The target, a UbiC transcription regulator-associated domain-containing protein from Paraburkholderia (possibly a single domain of it): MLCVRKTIWMDDAPIMHDTTYLSPDIGNEVVDEFGERFVVDALVRHSIHVTKTHLVIDAAPASAEVEEIFGIPNGYPMLRRLYRMVTSDPGITVYGVLQAPFDRLACTVDFP

The starting binder, a nanobody: EVQLVESGGGLVQAGGSLRLSCVASGITGIMIGMAWYRQPPGNERDWVATINLKKLQYADSVKGRFTVSRDNAKNTLYLQMNSLEPEDTATYYCWDDFGLIWGQGTLVTVSS

In silico complex, binder last:
Amino acid sequence: MLCVRKTIWMDDAPIMHDTTYLSPDIGNEVVDEFGERFVVDALVRHSIHVTKTHLVIDAAPASAEVEEIFGIPNGYPMLRRLYRMVTSDPGITVYGVLQAPFDRLACTVDFP
Amino acid sequence: EVQLVESGGGLVQAGGSLRLSCVASGITGIMIGMAWYRQPPGNERDWVATINLKKLQYADSVKGRFTVSRDNAKNTLYLQMNSLEPEDTATYYCWDDFGLIWGQGTLVTVSS
């Protein structure tokens, strides 16, 4: 399983950290070489169609890894988006976690 | 339920202009990334343009002719397409990188 980690910055501050796990059949060509493209770009380039996405939005205390990345205290509250993508290629598995400190990102829901 | 609905496609002569809209409903991330892709008939889906927090990026083939913008109050992503060419004929899809979801697509046909 390949693991792609990307920290998204706004100005000089980290806003989000995205960890994506990809089947090695995609290879190291899933590159964030510019830090500007989505994981879906790699899937599209490899002719892999996402047929269904399972998504969970929750909150959890920060792990040691993200504490260091964001410069936050132990166990700081994090907004998380967990996902798993079902694809057109049964040998290809994509899942991951996007995390942000609770005071740096919000999720909106529109009601009628 | 999270939905993206594209509109504004149609038939246009070469050299003409169209403006596409993508209205997001349900859970969307504040200031996260959104993108336009297109799928020419019988071909793979290609990246067109991305808007994230502070960056706008365009595929070389559309740079200078297409402009992406966003109205956060309306949860709407726009694609202004100018100087259209027959090679721009495709179904255009909106992608939301927080919800990890595609829109249904809107067909653009550019006649010579």

The site combines strands, a helical patch and loops. The binder's CDR1 lies along target residues Leu105 to Val109, CDR2 meets target Met10, Asp11 and Glu36, and CDR3 settles around target Arg81. Binder framework residues cover target Val40, Asp41 and Val44, and all three CDRs touch target Phe38. Numbering is sequential along each chain and follows no antibody scheme.

Every structure and binding outcome here is a model's prediction, not a measurement. Each step alters the parent sequence, meaning the best design so far, and is judged against it.

The first step makes F98L and L100R in CDR3. Binder Phe98 rests against target Ile57, Arg81, Leu98 and Cys107, and binder Leu100 against target Thr53, Arg81, Tyr83 and Met85. The result is a large predicted loss, with no reliable bound arrangement. Removing a ring and adding a charge near target Arg81 could each be responsible.

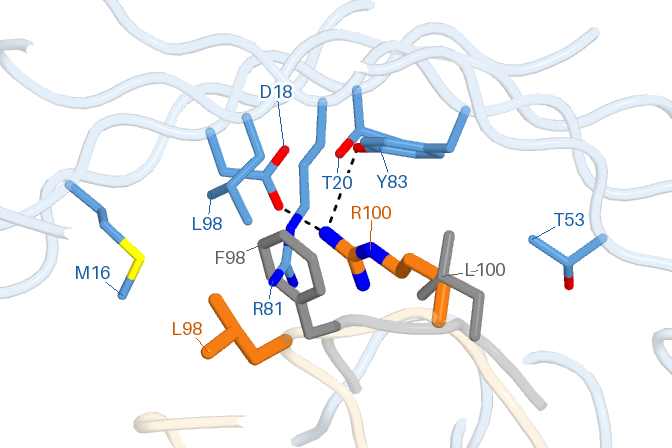
F98L and L100R near target Thr53, Arg81, Tyr83 and Leu98, with old side chains gray, new ones orange and target residues blue. The close-ups each come from a single predicted structure, whose polar contacts are dashed; the text goes by what most predictions agree on, which may be fewer bonds.

Next, A35P accompanies F98I. Binder Ala35 touches target Phe38, while Phe98 occupies the mostly nonpolar patch beside target Arg81. The modelled interaction gets much weaker, and the binder cannot be placed with confidence. Proline may disturb the binder's strand, or isoleucine may cover the patch poorly.

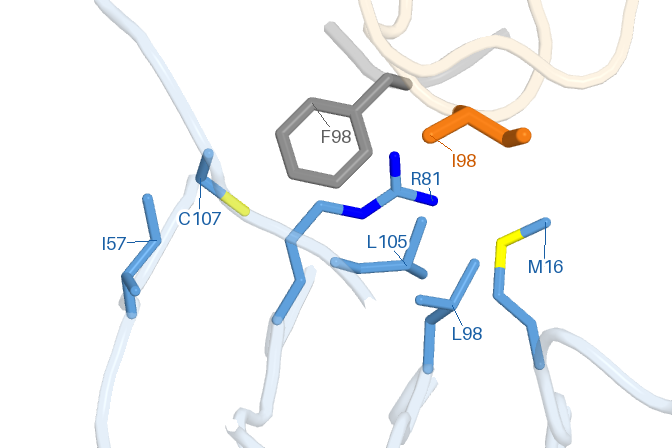
F98I among target Ile57, Arg81, Leu98 and Cys107.

F98K changes only that phenylalanine, whose backbone also hydrogen-bonds to target Arg81. This variant is far inferior by the score, and its position is uncertain. The loss belongs to one substitution, probably because lysine replaces an aromatic surface with a positive charge among nonpolar groups and an arginine.

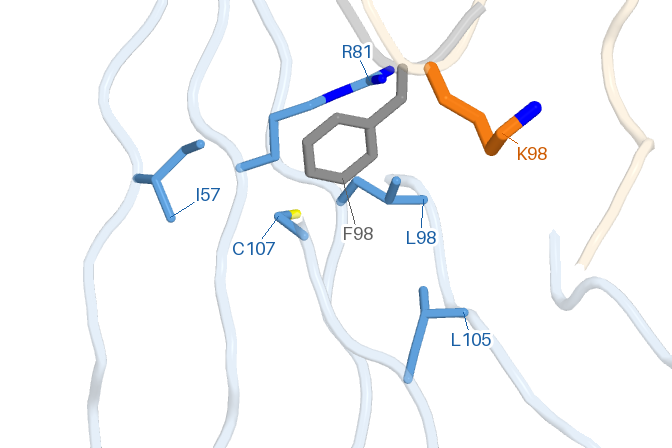
F98K with target Ile57, Arg81, Leu98 and Leu105.

D97E lengthens the neighboring binder residue, Asp97, which lies against target Phe38 and bonds through its backbone to target Arg81. The variant is a poorer predicted binder, without a dependable model of its contacts. Since the charge is unchanged, side-chain length or shape seems to matter here.

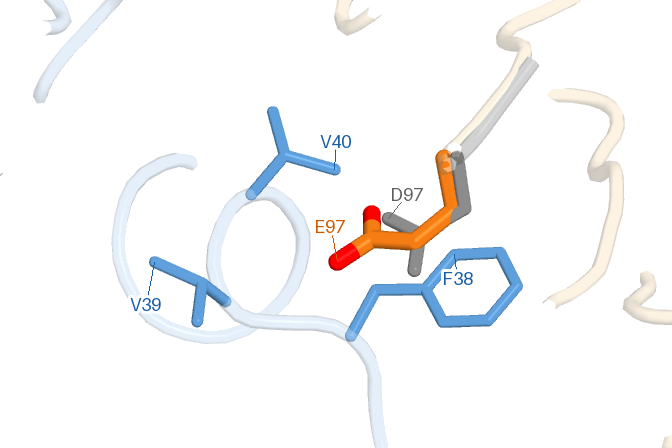
D97E beside target Phe38, Val39 and Val40.

In CDR2, T50N and K54P come together. Binder Thr50 touches target Phe38, and binder Lys54 leans on target Met10 while forming a salt bridge with Asp11. A predicted loss follows, and no clear placement emerges. Proline cannot keep the salt bridge and restricts the loop, although the more polar asparagine may also contribute.

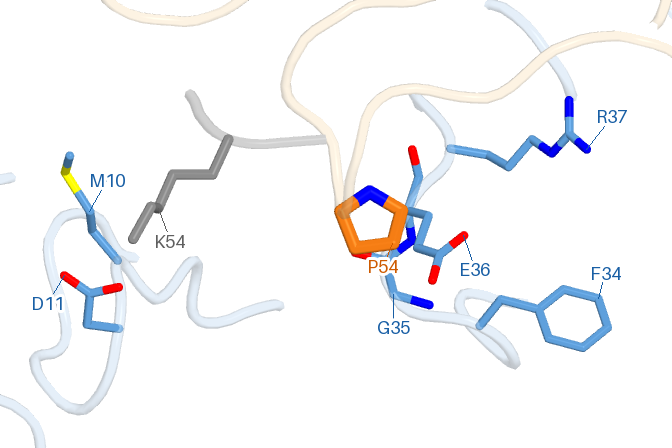
K54P, with the variant laid onto the earlier design's pose, near target Met10, Asp11 and Glu36.

L53G and Q57E alter binder Leu53, which contacts target Met10, and binder Gln57, which hydrogen-bonds to the backbone of target Glu36. The modelled interaction gets weaker, leaving the new contacts unresolved. Repulsion between the two glutamates is plausible, but the pair does not isolate it.

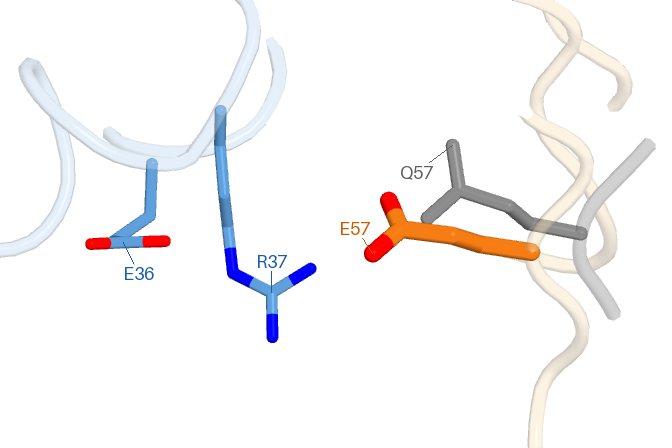
Q57E next to target Glu36 and Arg37.

The next step pairs L53G with K54D. Both original binder residues touch target Met10, and the lysine also pairs with target Asp11. This is a predicted gain, and both substitutions enter the parent sequence. Binder Gly53 only grazes the target, but Asp54 makes a backbone-to-backbone hydrogen bond with target Trp9, rests on Met10 and bonds to the backbone of Asp11, despite the like charges. Binder Asn52 now reaches target Ile8 and Phe38, and binder Ile32 reaches target Ile15. Glycine may let the loop settle against the target strand, repaying the lost salt bridge.

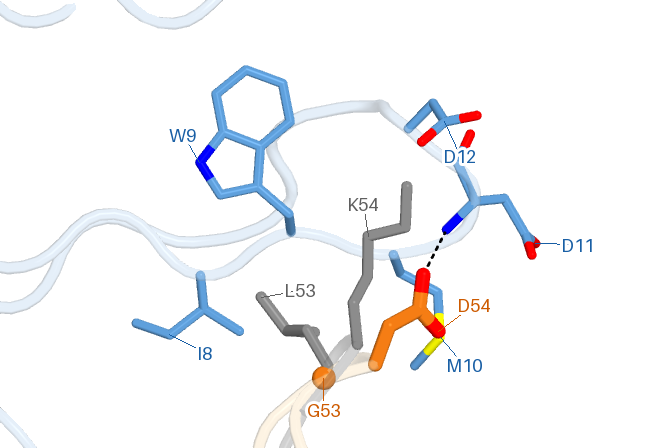
L53G and K54D, with the old binder laid onto the new pose, along target Ile8 to Asp12.

N52L puts a nonpolar side chain where binder Asn52 meets target Ile8 and Phe38. It is inferior by the score. Leucine touches the same residues, but binder Gln57 loses its hydrogen bond to target Glu36, and binder Phe98 loses target Ile57. A locally reasonable substitution appears to shift the fit elsewhere.

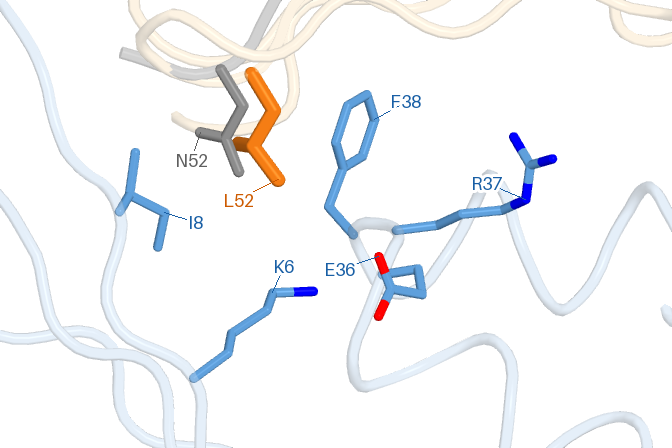
N52L near target Lys6, Ile8 and Phe38.

G53R and Q57R replace binder Gly53, which skims target Ile8, Trp9 and Met10, and binder Gln57, which bonds to target Glu36. The outcome is a predicted loss. Binder Arg53 lies along that strand and bonds to the backbone of target Trp9, while Arg57 touches target Glu36 without a hydrogen bond. However, binder Asp54 loses its hold on target Trp9 and Met10, and binder Asn52 leaves target Ile8. The new contacts seem to displace more useful ones.

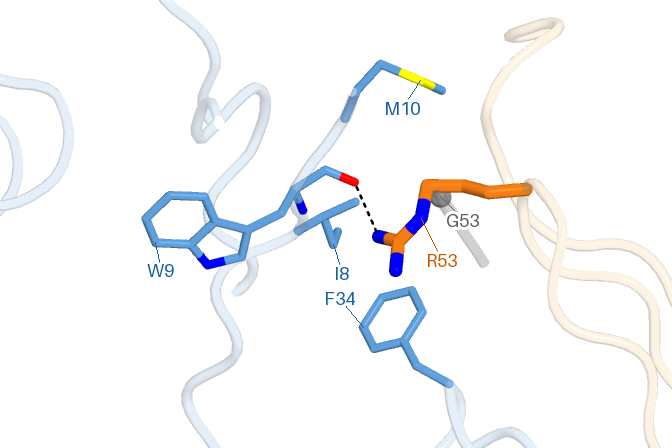
G53R beside target Ile8, Trp9 and Met10.

G26K and D54W span two loops. Binder Gly26 brushes target Thr108 to Asp110, whereas Asp54 engages target Trp9 to Asp11. The variant is a much poorer predicted binder, with no trustworthy placement. Tryptophan may be too bulky for the close CDR2 fit, though losing glycine's flexibility in CDR1 could also hurt.

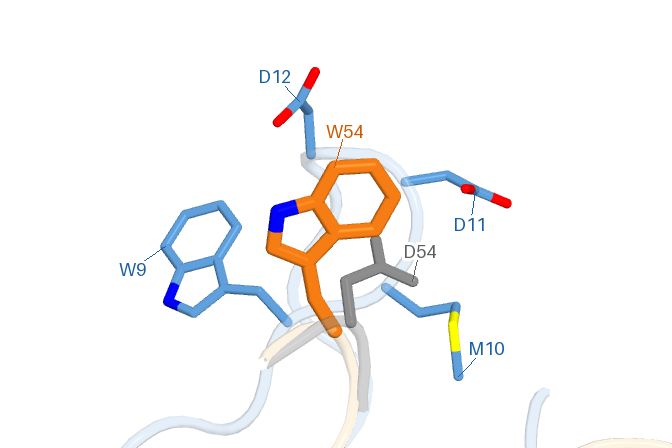
D54W near target Trp9, Met10 and Asp11.

I32Y and G33T enlarge adjacent CDR1 residues. Binder Ile32 sits on target Ile15 and Met16, and Gly33 lightly touches target Phe38. The modelled interaction gets far weaker. Binder Tyr32 reaches target Ile8, Met16 and Leu98 and hydrogen-bonds to Asp18, Thr33 meets target Phe38, and CDR1 gains backbone bonds. Yet binder Trp47 and Asn52 lose target Arg37 and Phe38, respectively, and the backbone bond to target Trp9 disappears. The added bulk may lever CDR2 out of position.

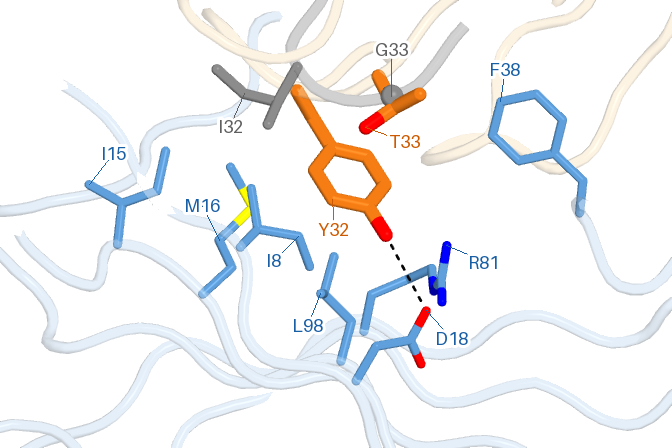
I32Y and G33T among target Ile8, Met16, Asp18 and Phe38.

Q57Y and F98W change the binder glutamine bonded to target Glu36 and the binder phenylalanine beside target Arg81. The pair is superior by the score and is carried forward. Binder Tyr57 lies over target Gly35 and Glu36. Binder Trp98 keeps the backbone bond to target Arg81 and contacts target Ile57, Leu98 and Cys107. Binder Thr50 gains a bond to the backbone of target Glu36, while binder Lys55 loses its salt bridge to that residue. The larger ring may fill the nonpolar patch better, but neither substitution can take sole credit.

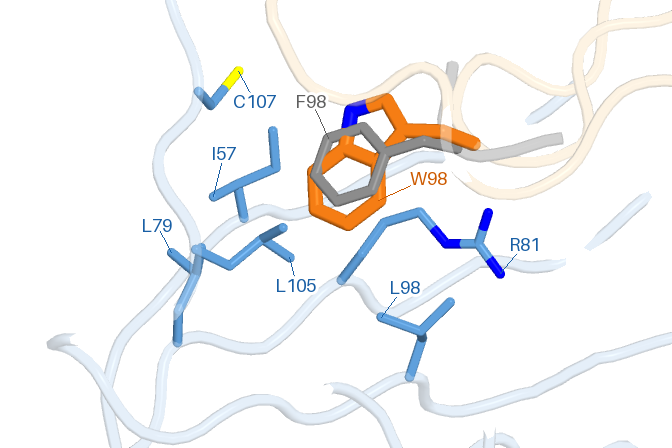
F98W among target Ile57, Arg81, Leu98 and Cys107.

I32S and L100Y affect binder Ile32, on target Ile15 and Met16, and binder Leu100, on target Thr53, Arg81, Tyr83 and Met85. The predicted loss is large, and the complex is too uncertain to interpret. Serine probably gives up nonpolar packing, and tyrosine may crowd the space that leucine fills.

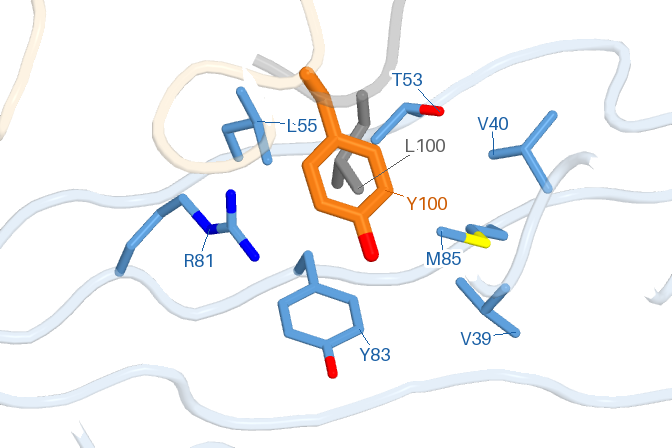
L100Y near target Thr53, Arg81, Tyr83 and Met85.

I30S and G53D follow. Binder Ile30 rests on target Leu105 and Ala106, and Gly53 lies close to the strand carrying target Trp9. This design is far inferior by the score. Binder Ser30 finds no steady partner, and Asp53 touches target Met10 while Asp54 loses both that contact and its bond to target Trp9. The hydrogen bond from binder Tyr37 to target Asp41 also goes. As with arginine, a side chain at binder position 53 seems to disrupt its neighbor, though lost CDR1 packing may matter too.

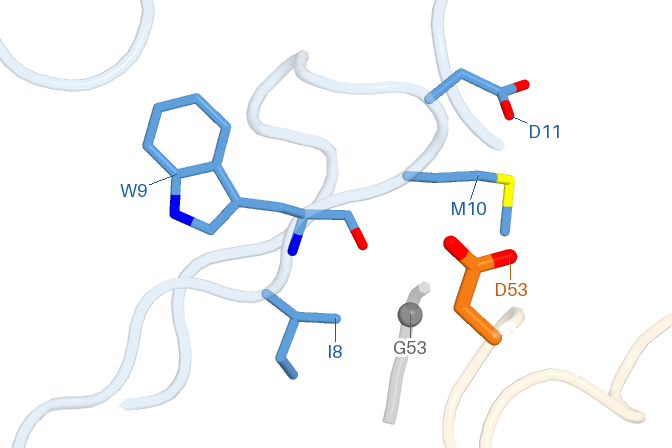
G53D alongside target Ile8, Trp9, Met10 and Asp11.

I51T and D97G both border target Phe38, which binder Ile51 grazes and binder Asp97 contacts more fully. Asp97 also bonds to target Arg81 and sits near the like charge of target Asp18. The modelled interaction gets much weaker, with no convincing bound structure. Any relief of repulsion is apparently outweighed, perhaps by a looser CDR3 or by poorer support for CDR2.

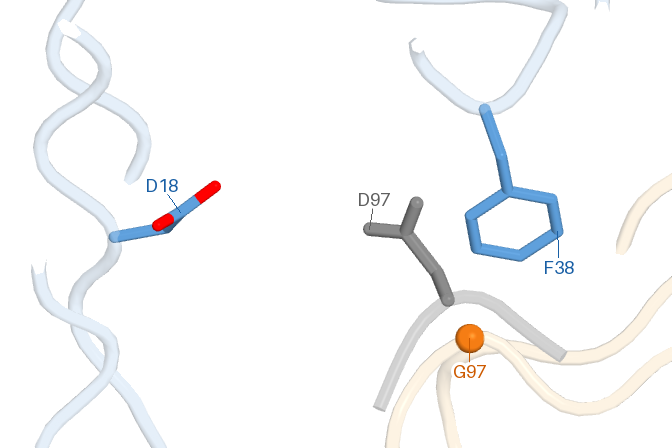
D97G with target Asp18 and Phe38.

G29K and D54P replace binder Gly29, in slight contact with target Ala106 and Thr108, and binder Asp54, bonded to target Trp9 and Asp11. The result is a poorer predicted binder. Binder Lys29 makes no lasting contact and Pro54 only brushes target Trp9 and Met10, although binder Ile32 gains target Met10. Proline lacks both a backbone NH and a polar side chain, which could explain the missing bonds.

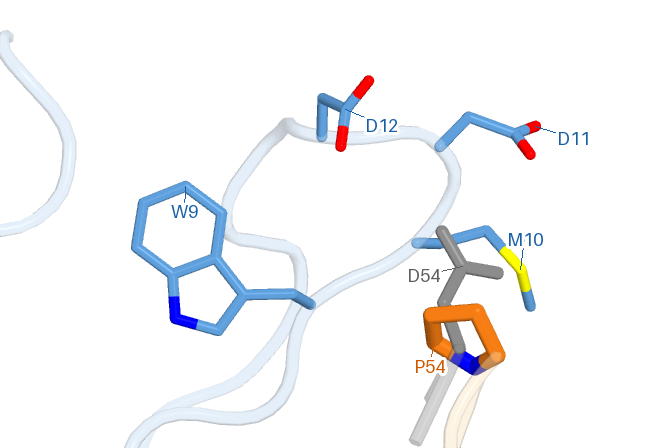
D54P beside target Trp9, Met10 and Asp11.

T28Y changes a binder threonine that hydrogen-bonds to both the backbone and the side chain of target Thr108. Predicted binding is about the same, so the parent sequence stays. Binder Tyr28 keeps the backbone pairing, lies against target Thr108 and Asp110, and bonds to Asp110. It appears to trade one set of side-chain contacts for another of similar value.

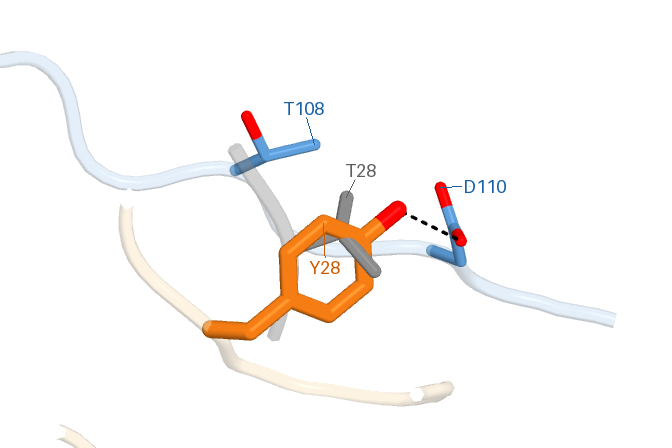
T28Y next to target Thr108 and Asp110.

Y57N shortens the binder side chain lying over target Gly35 and Glu36. The modelled interaction gets stronger, and Asn57 joins the parent sequence. It still touches target Glu36, while binder Lys55 now bonds to the backbone of target Gly35 and binder Arg45 meets target Val44. Binder Thr50 and Trp102 lose packing against target Glu36 and Val40, respectively. Removing the ring may give the lysine access to the target backbone.

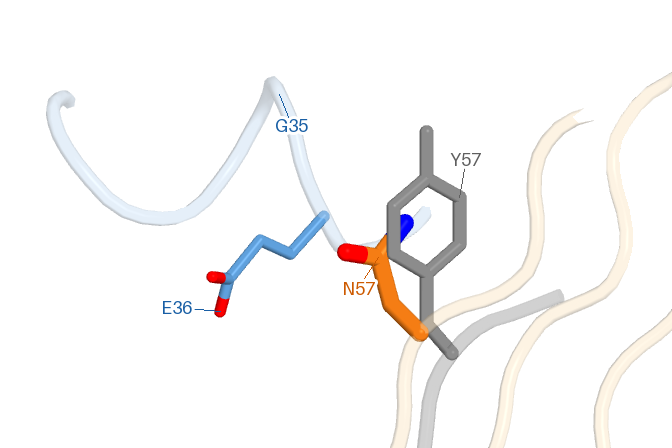
Y57N beside target Gly35 and Glu36.

I30V and K55S trim binder Ile30, which spans target Leu105 to Cys107, and binder Lys55, which bonds to target Gly35. The variant is roughly level by the score and is not adopted. Binder Val30 retains only target Leu105, and Ser55 has no stable contact. The contacts do not explain this tolerance, which suggests that the lysine's bond is not the whole reason for the preceding gain.

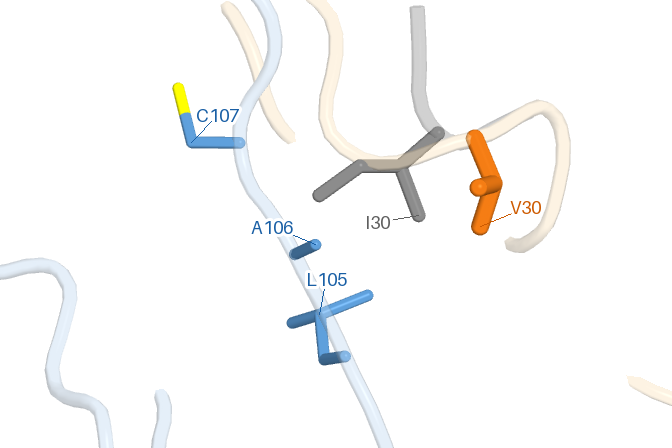
I30V against target Leu105, Ala106 and Cys107.

The best design carries L53G, K54D, Q57N and F98W relative to the start. It is a far better predicted binder, and its interface is modelled with confidence.

Its sequence: EVQLVESGGGLVQAGGSLRLSCVASGITGIMIGMAWYRQPPGNERDWVATINGDKLNYADSVKGRFTVSRDNAKNTLYLQMNSLEPEDTATYYCWDDWGLIWGQGTLVTVSS

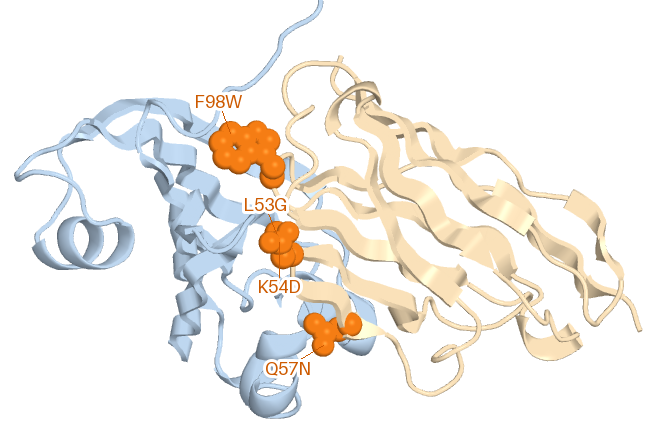
The whole final complex, with the target pale blue, the binder pale orange and the side chains that differ from the start as orange spheres.

For this target, the predictions favor an aromatic residue at binder position 98, against target Arg81, Leu98 and Cys107, flanked by the short Asp97 and the aliphatic Leu100. Lysine at 98 and glutamate at 97 are each unfavorable alone. In CDR1, they favor moderately sized nonpolar residues at 30 and 32, facing target Leu105 and Met16, while position 28 accepts threonine or tyrosine. Binder Ala35 and Trp95 against target Phe38, and framework Tyr37 and Trp102 against target Val44, complete the surface, although none is tested on its own.

In CDR2, the predictions favor Gly53 together with Asp54, a combination that pairs the binder backbone with target Trp9, along with small, neutral, polar asparagines at 52 and 57. Designs with a charge at 57, proline or tryptophan at 54, a side chain restored at 53, or extra bulk at 32 and 33 all fare worse, though always with two substitutions present. Above all, the predictions discourage adding contacts at the expense of the backbone pairing with target Trp9.